Our target was L-lactate dehydrogenase from Firmicutes bacterium CAG:170, an enzyme that interconverts pyruvate and lactate.

Target sequence: MIPPDEDLFRCDALLFTAAQAVPEVGAESGKDIRMMQYAANRELLRPYAKRARESGFSGLFLQISDPVDQLSRAVFLMSNQNEKGELDWQGLLPEQVRGFGLGVMHARAIYAAKNNGLKTDQLRCYGPHGHGLVIANAPGEGYHDDISRHLTHLAETANLEVRSYGYKPYIAPGLSSAAVSVLRALRGEWHDAAAPLGGVYFGCRSRITALGAEQQREPLHPELRARMEESFQQLKEFDAKWAD

Starting binder, a 69-residue minibinder: MKKVKKDYGEFFIFRLRIKDGEIVIEFVIVVIDGDAPEATKEEAKELMAEIAKYTIEKLKELEEKLKNS

Predicted complex (target, then binder):
Amino acid sequence: MIPPDEDLFRCDALLFTAAQAVPEVGAESGKDIRMMQYAANRELLRPYAKRARESGFSGLFLQISDPVDQLSRAVFLMSNQNEKGELDWQGLLPEQVRGFGLGVMHARAIYAAKNNGLKTDQLRCYGPHGHGLVIANAPGEGYHDDISRHLTHLAETANLEVRSYGYKPYIAPGLSSAAVSVLRALRGEWHDAAAPLGGVYFGCRSRITALGAEQQREPLHPELRARMEESFQQLKEFDAKWAD
Amino acid sequence: MKKVKKDYGEFFIFRLRIKDGEIVIEFVIVVIDGDAPEATKEEAKELMAEIAKYTIEKLKELEEKLKNS
């Protein structure tokens, strides 16, 4: 029996991970599966977003359910809906919600880069923890588009099951991979997470300090900027149907 | 195709507090929403204990790494 959660939101942070069964279909595209996964996990998160609103939660709502960026925005919006379903902005602030998964992709990309004799000190990750991911070997003048796209592919196709084979819990490997980012977030340090940016939640390097939320600003190579814009627009298109 | 592998969702909630500048995991809650087999519910109880122990150990390990970076 799971304990009652009457005082669940009387804490500094809650970290949510949810999984819902997704229909296995032979002919459906990856986009269709993503929508089903989104819809299922959104409904698991909905009661907790509502409770966060009702409790006046002032801590951090952290979540690692897929799709990470889209669900982070969904939590933010659901916490701001009244009983009529209208957005009244009486729920969580945008910076109270963060999605984690990009740090996993960063770690995979670092590993792949080292295995190929590439420098890693400037390696950056942007965008969703899945389709739309952007790895950059470096963000500015050192950016090489072919290398960066290859690193993106390697990070997307790395087999996470191999790293978790010795354990029964399917949550533990995901948590251990995200834990560095969560620890850094709670300490006000720079970390990889889906954070509010331009009306979406977008994976980037950011931090939360006493002065507020801050995204890392740095010069972007034009080719990298174009990749990021495409990823950003993909998220905007996905999110256009939130109210419906 | 409407075939679904499970009739239930699994949900882990890690409740965290900051005490004296340290991050404390207060407990892990396992939520099973829907029609899960009773054996799965018993596994979730055991898993909660293992995840809590594992998470504490991992966070301590990562704290040391962050201090050295």
């Amino acid at each position: 029996m799971i304990p009652p959660d009457e005082d669940l939101f009387r804490c500094d942070a809650l970290l949510f991970t949810a999984a819902q069964a997704v229909p296995e279909v032979g002919a459906e595209s990856g986009k269709d599966i993503r929508m089903m996964q989104y819809a299922a996990n959104r409904e698991l998160l909905r009661p907790y977003a509502k409770r966060a609103r009702e409790s006046g939660f002032s801590g951090l709502f952290l979540q690692i359910s897929d799709p990470v960026d889209q669900l982070s925005r969904a939590v933010f919006l659901m916490s701001n809906q009244n009983e009529k379903g209208e957005l009244d902005w009486q729920g969580l602030l945008p910076e109270q919600v963060r999605g984690f998964g990009l740090g996993v992709m960063h770690a995979r990309a670092i590993y792949a880069a080292k295995n190929n004799g590439l420098k890693t000190d400037q390696l950056r990750c942007y965008g969703p923890h899945g389709h739309g991911l952007v790895i950059a070997n470096a963000p500015g003048e050192g950016y090489h588009d072919d290398i960066s796209r290859h690193l993106t592919h390697l990070a997307e196709t790395a087999n996470l099951e191999v790293r978790s084979y010795g354990y029964k819990p399917y949550i533990a490997p995901g948590l251990s991979s995200a834990a560095v980012s969560v620890l850094r977030a709670l300490r006000g340090e720079w970390h990889d997470a889906a954070a509010p940016l331009g009306g979406v939640y977008f994976g980037c390097r950011s931090r939360i300090t006493a002065l507020g939320a801050e995204q890392q600003r740095e010069p972007l190579h034009p080719e990298l900027r174009a990749r990021m814009e495409e990823s950003f627009q993909q998220l905007k298109e996905f999110d256009a149907k939130w109210a419906d | 195709m409407k075939k679904v592998k499970k009739d239930y969702g699994e949900f882990f909630i890690f409740r965290l507090r900051i005490k004296d500048g340290e991050i404390v995991i207060e407990f892990v809650i396992v939520v099973i929403d829907g029609d899960a087999p009773e054996a799965t519910k018993e596994e979730a109880k055991e898993l909660m204990a293992e995840i809590a122990k594992y998470t504490i150990e991992k966070l301590k390990e990562l704290e040391e790494k962050l201090k050295n970076s």

The site centred on the target's strand from Asp12 to Gln20, flanked by helices carrying Leu44 and Tyr48 on one side and Leu175 to Arg187 on the other. The binder paired its first strand with the target's and laid a helix alongside. Every structure and binding effect here was computed, not measured.

## Variant 1: F14A

The binder's Phe14 paired with the target's Leu15 and packed against Leu15 and Leu175. Shrinking it to alanine is expected to hurt, so the starting design remained the baseline, our best so far. No reliable binding pose emerged, suggesting that this hydrophobic patch needed more than a methyl group.

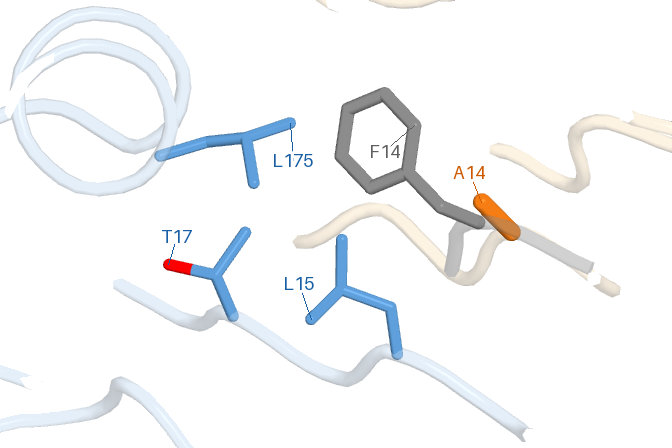
F14A with the target's Leu15, Thr17 and Leu175; close-ups show the old side chain gray, the new one orange and target residues blue. Here and below, any dashes link polar atoms that lie close in one sampled model; the description keeps to bonds found in a majority of the models.

## Variant 2: F11M, F14M, E63N

The binder's Phe11 lay against the target's Phe16, Leu44 and Tyr48, Phe14 against Leu15 and Leu175, and Glu63 formed a salt bridge with Arg187. These substitutions are expected to help, and became the baseline. Met11 added the target's Leu45, while Met14 lost Leu175 and Asn63 lost the salt bridge. Flexible methionine may have fitted better at 11, though its effect was not isolated.

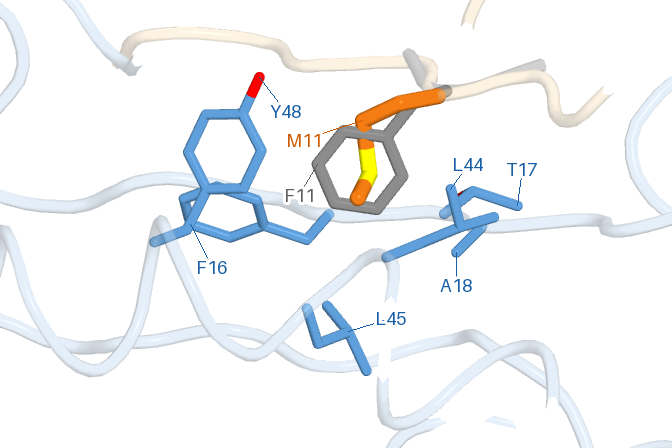
F11M with the target's Phe16, Leu44, Leu45 and Tyr48.

## Variant 3: G9N

The binder's Gly9 made a backbone hydrogen bond to the target's Gln20. Asparagine here is expected to help, and was carried forward. It traded that bond for packing against Gln20 and Leu44, probably covering surface that glycine could not.

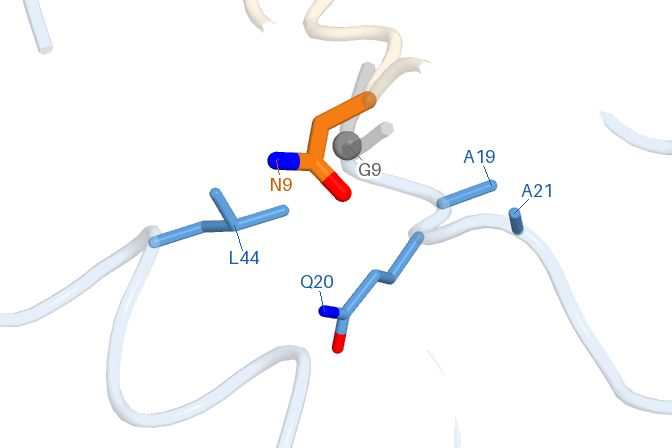
G9N with the target's Gln20 and Leu44.

## Variant 4: L16I, R17E, L66M

The binder's Leu16 touched the target's Ala13, Arg17 hydrogen-bonded to the Arg10 backbone, and Leu66 met Leu183, Arg184 and Arg187. The trio is expected to make little difference, and the baseline stood. Ile16 reached the target's Leu186 and Met66 added a backbone bond to Arg187, but Glu17 lost the Arg10 bond, so gains and losses may have cancelled.

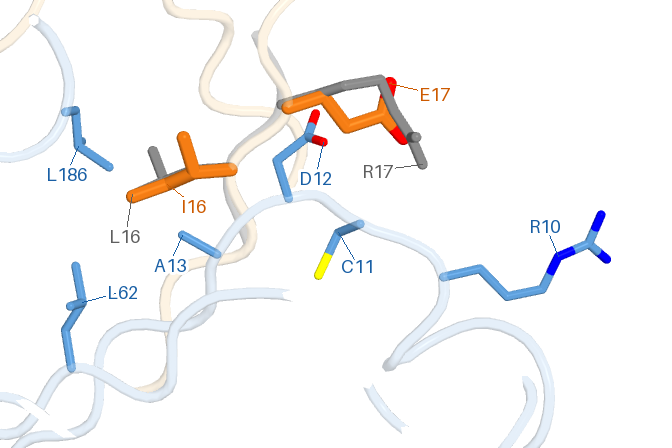
L16I and R17E with the target's Arg10, Cys11, Ala13 and Leu186.

## Variant 5: E10F, M11F, V24I

The binder's Glu10 paired with the target's Ala19, Met11 contacted Phe16, Ala18, Leu44 and Tyr48, and Val24 had no lasting contact. This combination is expected to hurt, and was dropped. Phe10 reached the target's Pro169 and Ile171, but the pose moved and Phe11 lost Tyr48, perhaps because a rigid ring fitted less well there.

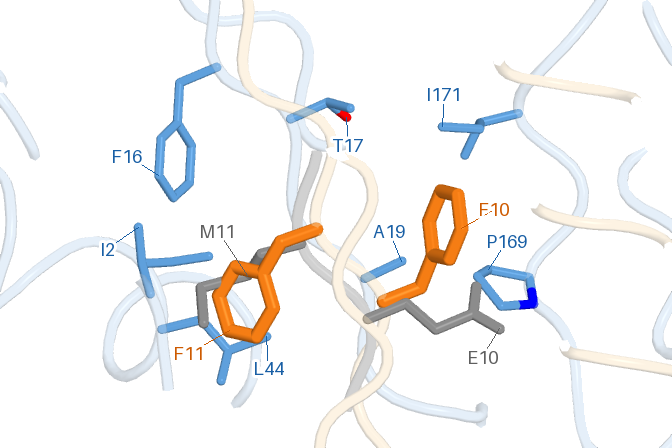
M11F and E10F with the target's Phe16, Ala19, Leu44 and Ile171.

## Variant 6: L16F, M48Y, Y54K

On the binder, Leu16 touched the target's Ala13, Met48 touched Ile171, and Tyr54 had no persistent partner. Together, the substitutions are expected to help, giving a new baseline. The binder repositioned, with its Phe16 reaching the target's Leu186, its Lys54 meeting Tyr170, and position 48 losing contact. Extra hydrophobic burial at 16 was one plausible contributor.

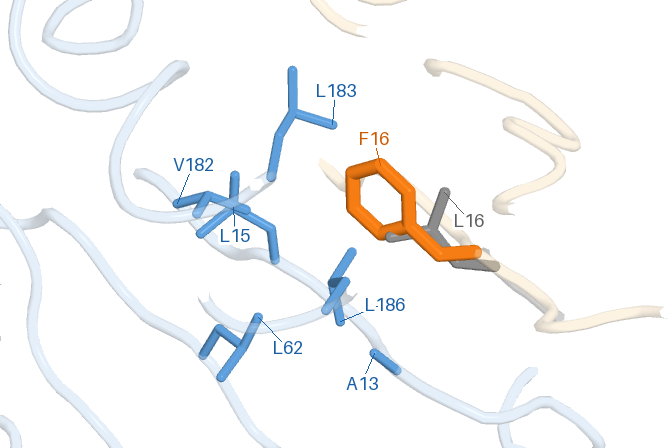
L16F with the target's Ala13, Leu15 and Leu186.

## Variant 7: M14F

By now, the binder's Met14 contacted the target's Leu15 and Leu175. Restoring phenylalanine is expected to change little, so methionine stayed. The ring packed against Ala172 and Leu175 and preserved the strand pairing; apparently either large hydrophobic residue served.

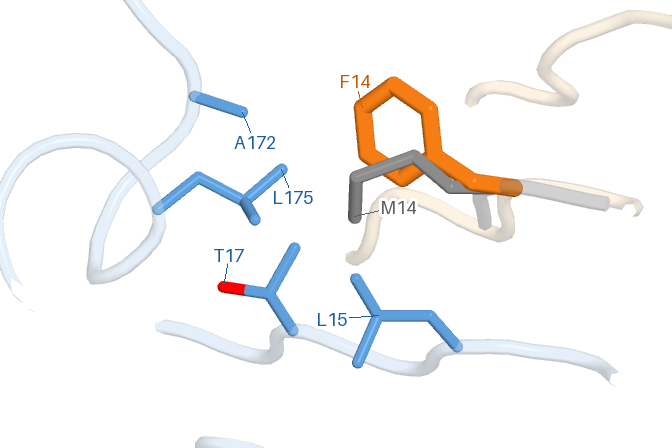
M14F with the target's Leu15, Ala172 and Leu175.

## Variant 8: K5I, K6E, I18K

The binder's Lys5 had no regular contact, Lys6 grazed the target's Ala19 and Ala21, and Ile18 packed and hydrogen-bonded with Asp12. These changes are expected to hurt, and were not kept. Ile5 met the target's Glu24, and Lys18 added a bond to the Leu186 backbone. However, the binder's Phe12 lost Ala172 and Pro173, which may have outweighed those gains.

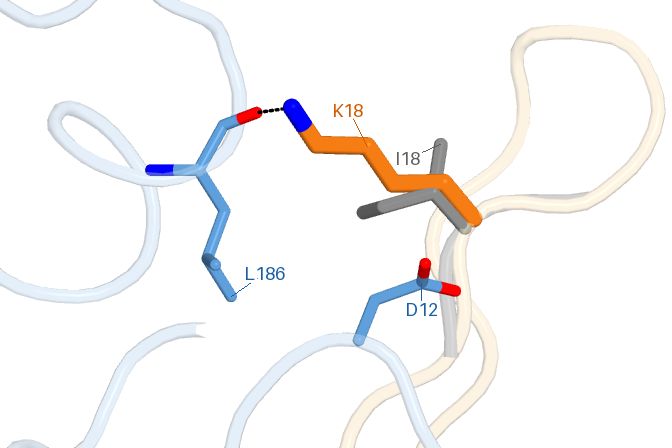
I18K with the target's Asp12 and Leu186.

## Variant 9: K5I, E10F, I51L

The binder's Lys5 was free, Glu10 paired with and touched the target's Ala19, and Ile51 rested on Pro169 and Ile171. The set is expected to hurt, leaving the baseline in place. Ile5 and Phe10 found no new partners, and Leu51 only brushed the target's Ile171. The binder's Phe12 again lost Ala172 and Pro173, suggesting looser packing along that loop.

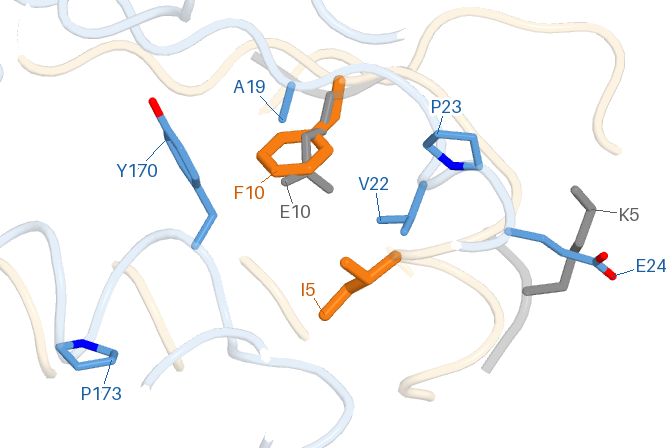
E10F and K5I with the target's Ala19, Val22 and Pro173.

## Variant 10: K3Q, I13L, F16Y

The binder's Lys3 grazed the target's Tyr165, its Ile13 met the target's Phe16 and Tyr48, and its own Phe16 met Ala13 and Leu186. This variant is expected to hurt badly, and was discarded. Yet Leu13 added the target's Leu8, and Tyr16 added Leu15 and Val182. Burying a hydroxyl among hydrophobic residues may have been costly, as may losing isoleucine's strand-favoring branched shape.

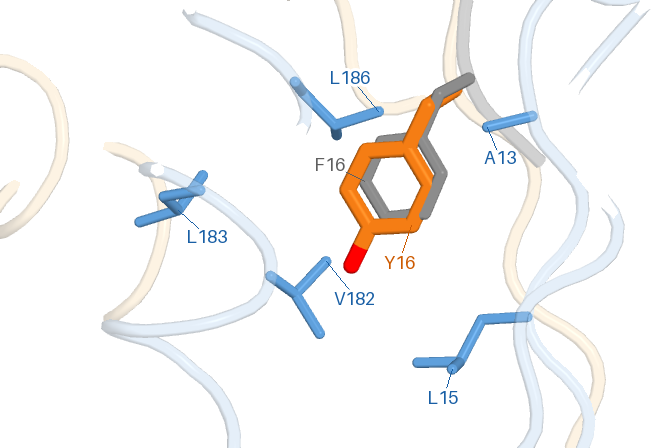
F16Y with the target's Ala13, Leu15, Val182 and Leu186.

## Variant 11: I13L, F27I, K54W

The binder's Ile13 sat against the target's Phe16 and Tyr48, Phe27 against Pro3 and Leu8, and Lys54 against Tyr170. Replacing all three is expected to hurt greatly, so the baseline held. Leu13 kept its partners, but Ile27 and Trp54 had no stable ones. Those losses offered one explanation, and I13L, shared with the previous variant, another.

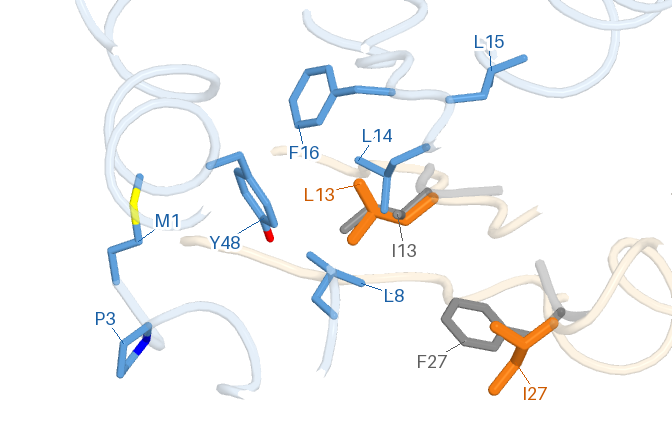
I13L and F27I with the target's Pro3, Leu8, Phe16 and Tyr48.

## Variant 12: I13A, K54L, K67R

Alongside those same contacts at 13 and 54, the binder's Lys67 skimmed the target's Arg187. These substitutions are expected to hurt, and were set aside. Ala13 lost the target's Tyr48, Leu54 lost Tyr170, and Arg67 remained peripheral. Thinner packing was the likely cost.

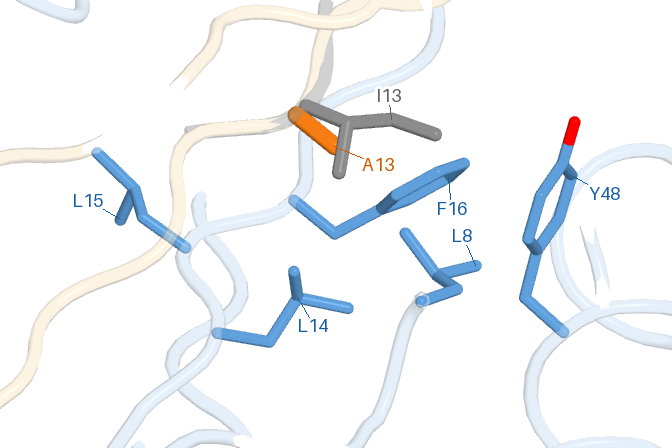
I13A with the target's Phe16 and Tyr48.

## Variant 13: E50P

Glu50, in the binder's helix, made only glancing contact with the target's Lys168. Proline here is expected to hurt severely, and glutamate stayed. Position 50 lost its contact, and the binder's Met14 lost the target's Leu175. Proline cannot donate a backbone hydrogen bond, so it probably distorted the helix.

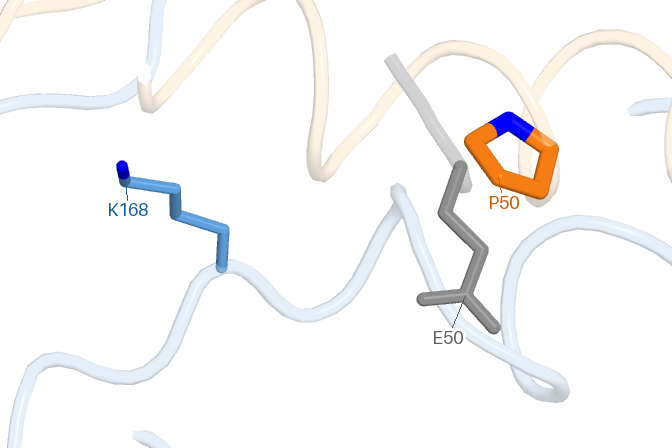
E50P with the target's Lys168.

## Variant 14: E10F, M14F, I18K

The binder's Glu10 contacted the target's Ala19, Met14 contacted Leu15 and Leu175, and Ile18 contacted Asp12. This grouping is expected to help, and became the baseline. Phe10 spread across the target's Ala19, Gln20, Ala21 and Pro173, Phe14 added Ala172, and Lys18 bonded to the Leu186 backbone. Each substitution had appeared before without a gain, so the benefit probably depended on context.

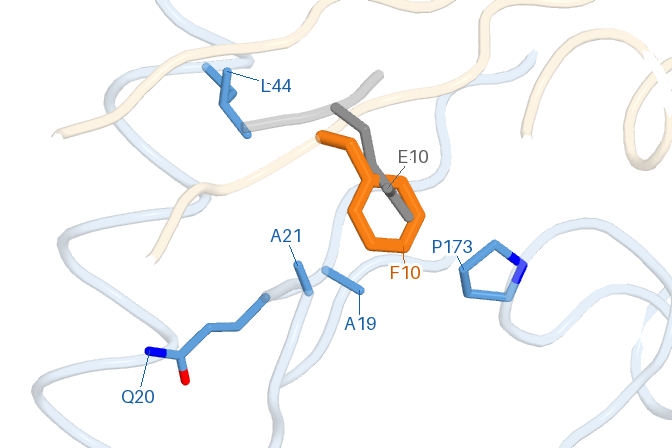
E10F with the target's Ala19, Gln20, Ala21 and Pro173.

## Variant 15: M11R, R17F, I23E

The binder's Met11 nestled among the target's Phe16, Leu44, Leu45 and Tyr48, Arg17 bonded to the Arg10 backbone, and Ile23 touched Leu186 and Arg187. The changes are expected to hurt substantially, and none was retained. Arg11 kept only Phe16 and Leu44, Phe17 lost the bond, and Glu23 lost Leu186. Placing charges against hydrophobic surfaces was a likely penalty.

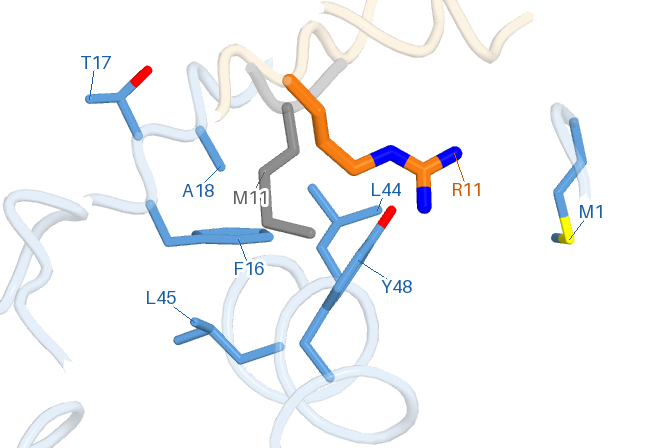
M11R with the target's Phe16, Leu44, Leu45 and Tyr48.

## Variant 16: K5I, F12M, D33Q

The binder's Phe12 packed against the target's Thr17, Ala172 and Pro173, while Lys5 and Asp33 lightly touched Val22 and Leu44, respectively. This variant is expected to hurt, and the baseline stood. Ile5 and Gln33 stayed marginal, while Met12 kept its strand pairing but lost the ring's packing, the most plausible cause.

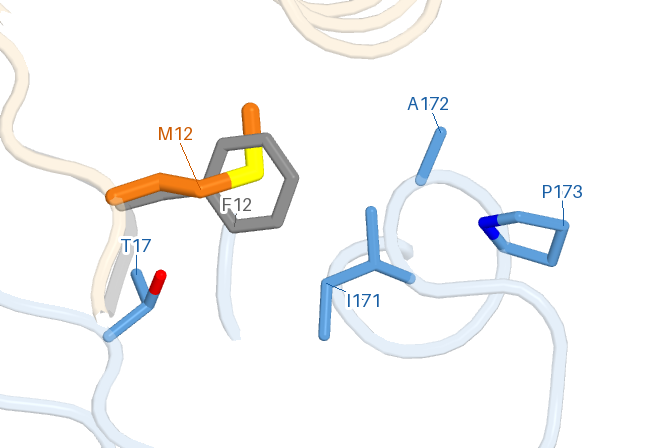
F12M with the target's Thr17, Ala172 and Pro173.

## The resulting design

Variant 14 was the best overall, with a confidently modelled interface and predicted binding far better than the start. It carried G9N, E10F, F11M, L16F, I18K, M48Y, Y54K and E63N.

Final sequence: MKKVKKDYNFMFIFRFRKKDGEIVIEFVIVVIDGDAPEATKEEAKELYAEIAKKTIEKLKELNEKLKNS

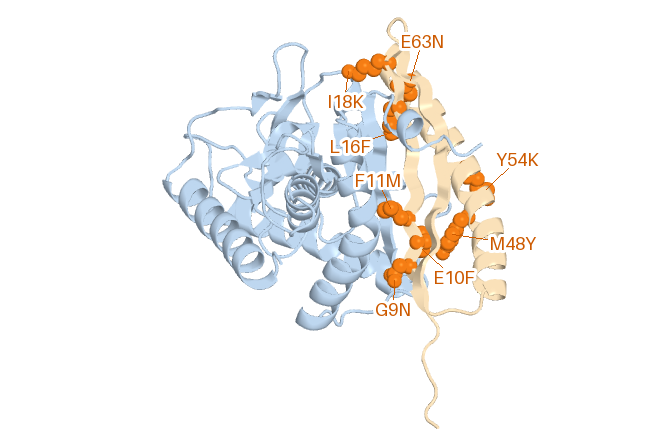
The final complex, with the target pale blue, the binder pale orange, and side chains differing from the start as orange spheres.

So what did this target want? The predictions favored a binder strand, positions 8 to 18, paired backbone to backbone with the target's. On one face, they favored methionine at 11 and isoleucine at 13, against the target's Phe16 and Tyr48. On the other, they favored phenylalanine at 12 and 16 and either phenylalanine or methionine at 14, covering the target's Ala172, Leu15, Leu175 and Leu186. Asparagine suited position 9, while Phe10 and Lys18 were favored only in one combination. The binder's helix added packing from Ile51 to Leu66, along the target's Ile171 to Arg187.

The predictions disfavored alanine at 14 and proline at 50. Less certainly, because these came with other substitutions, they argued against charges at 11 and 23, tyrosine at 16, and replacing Phe12 or Ile13.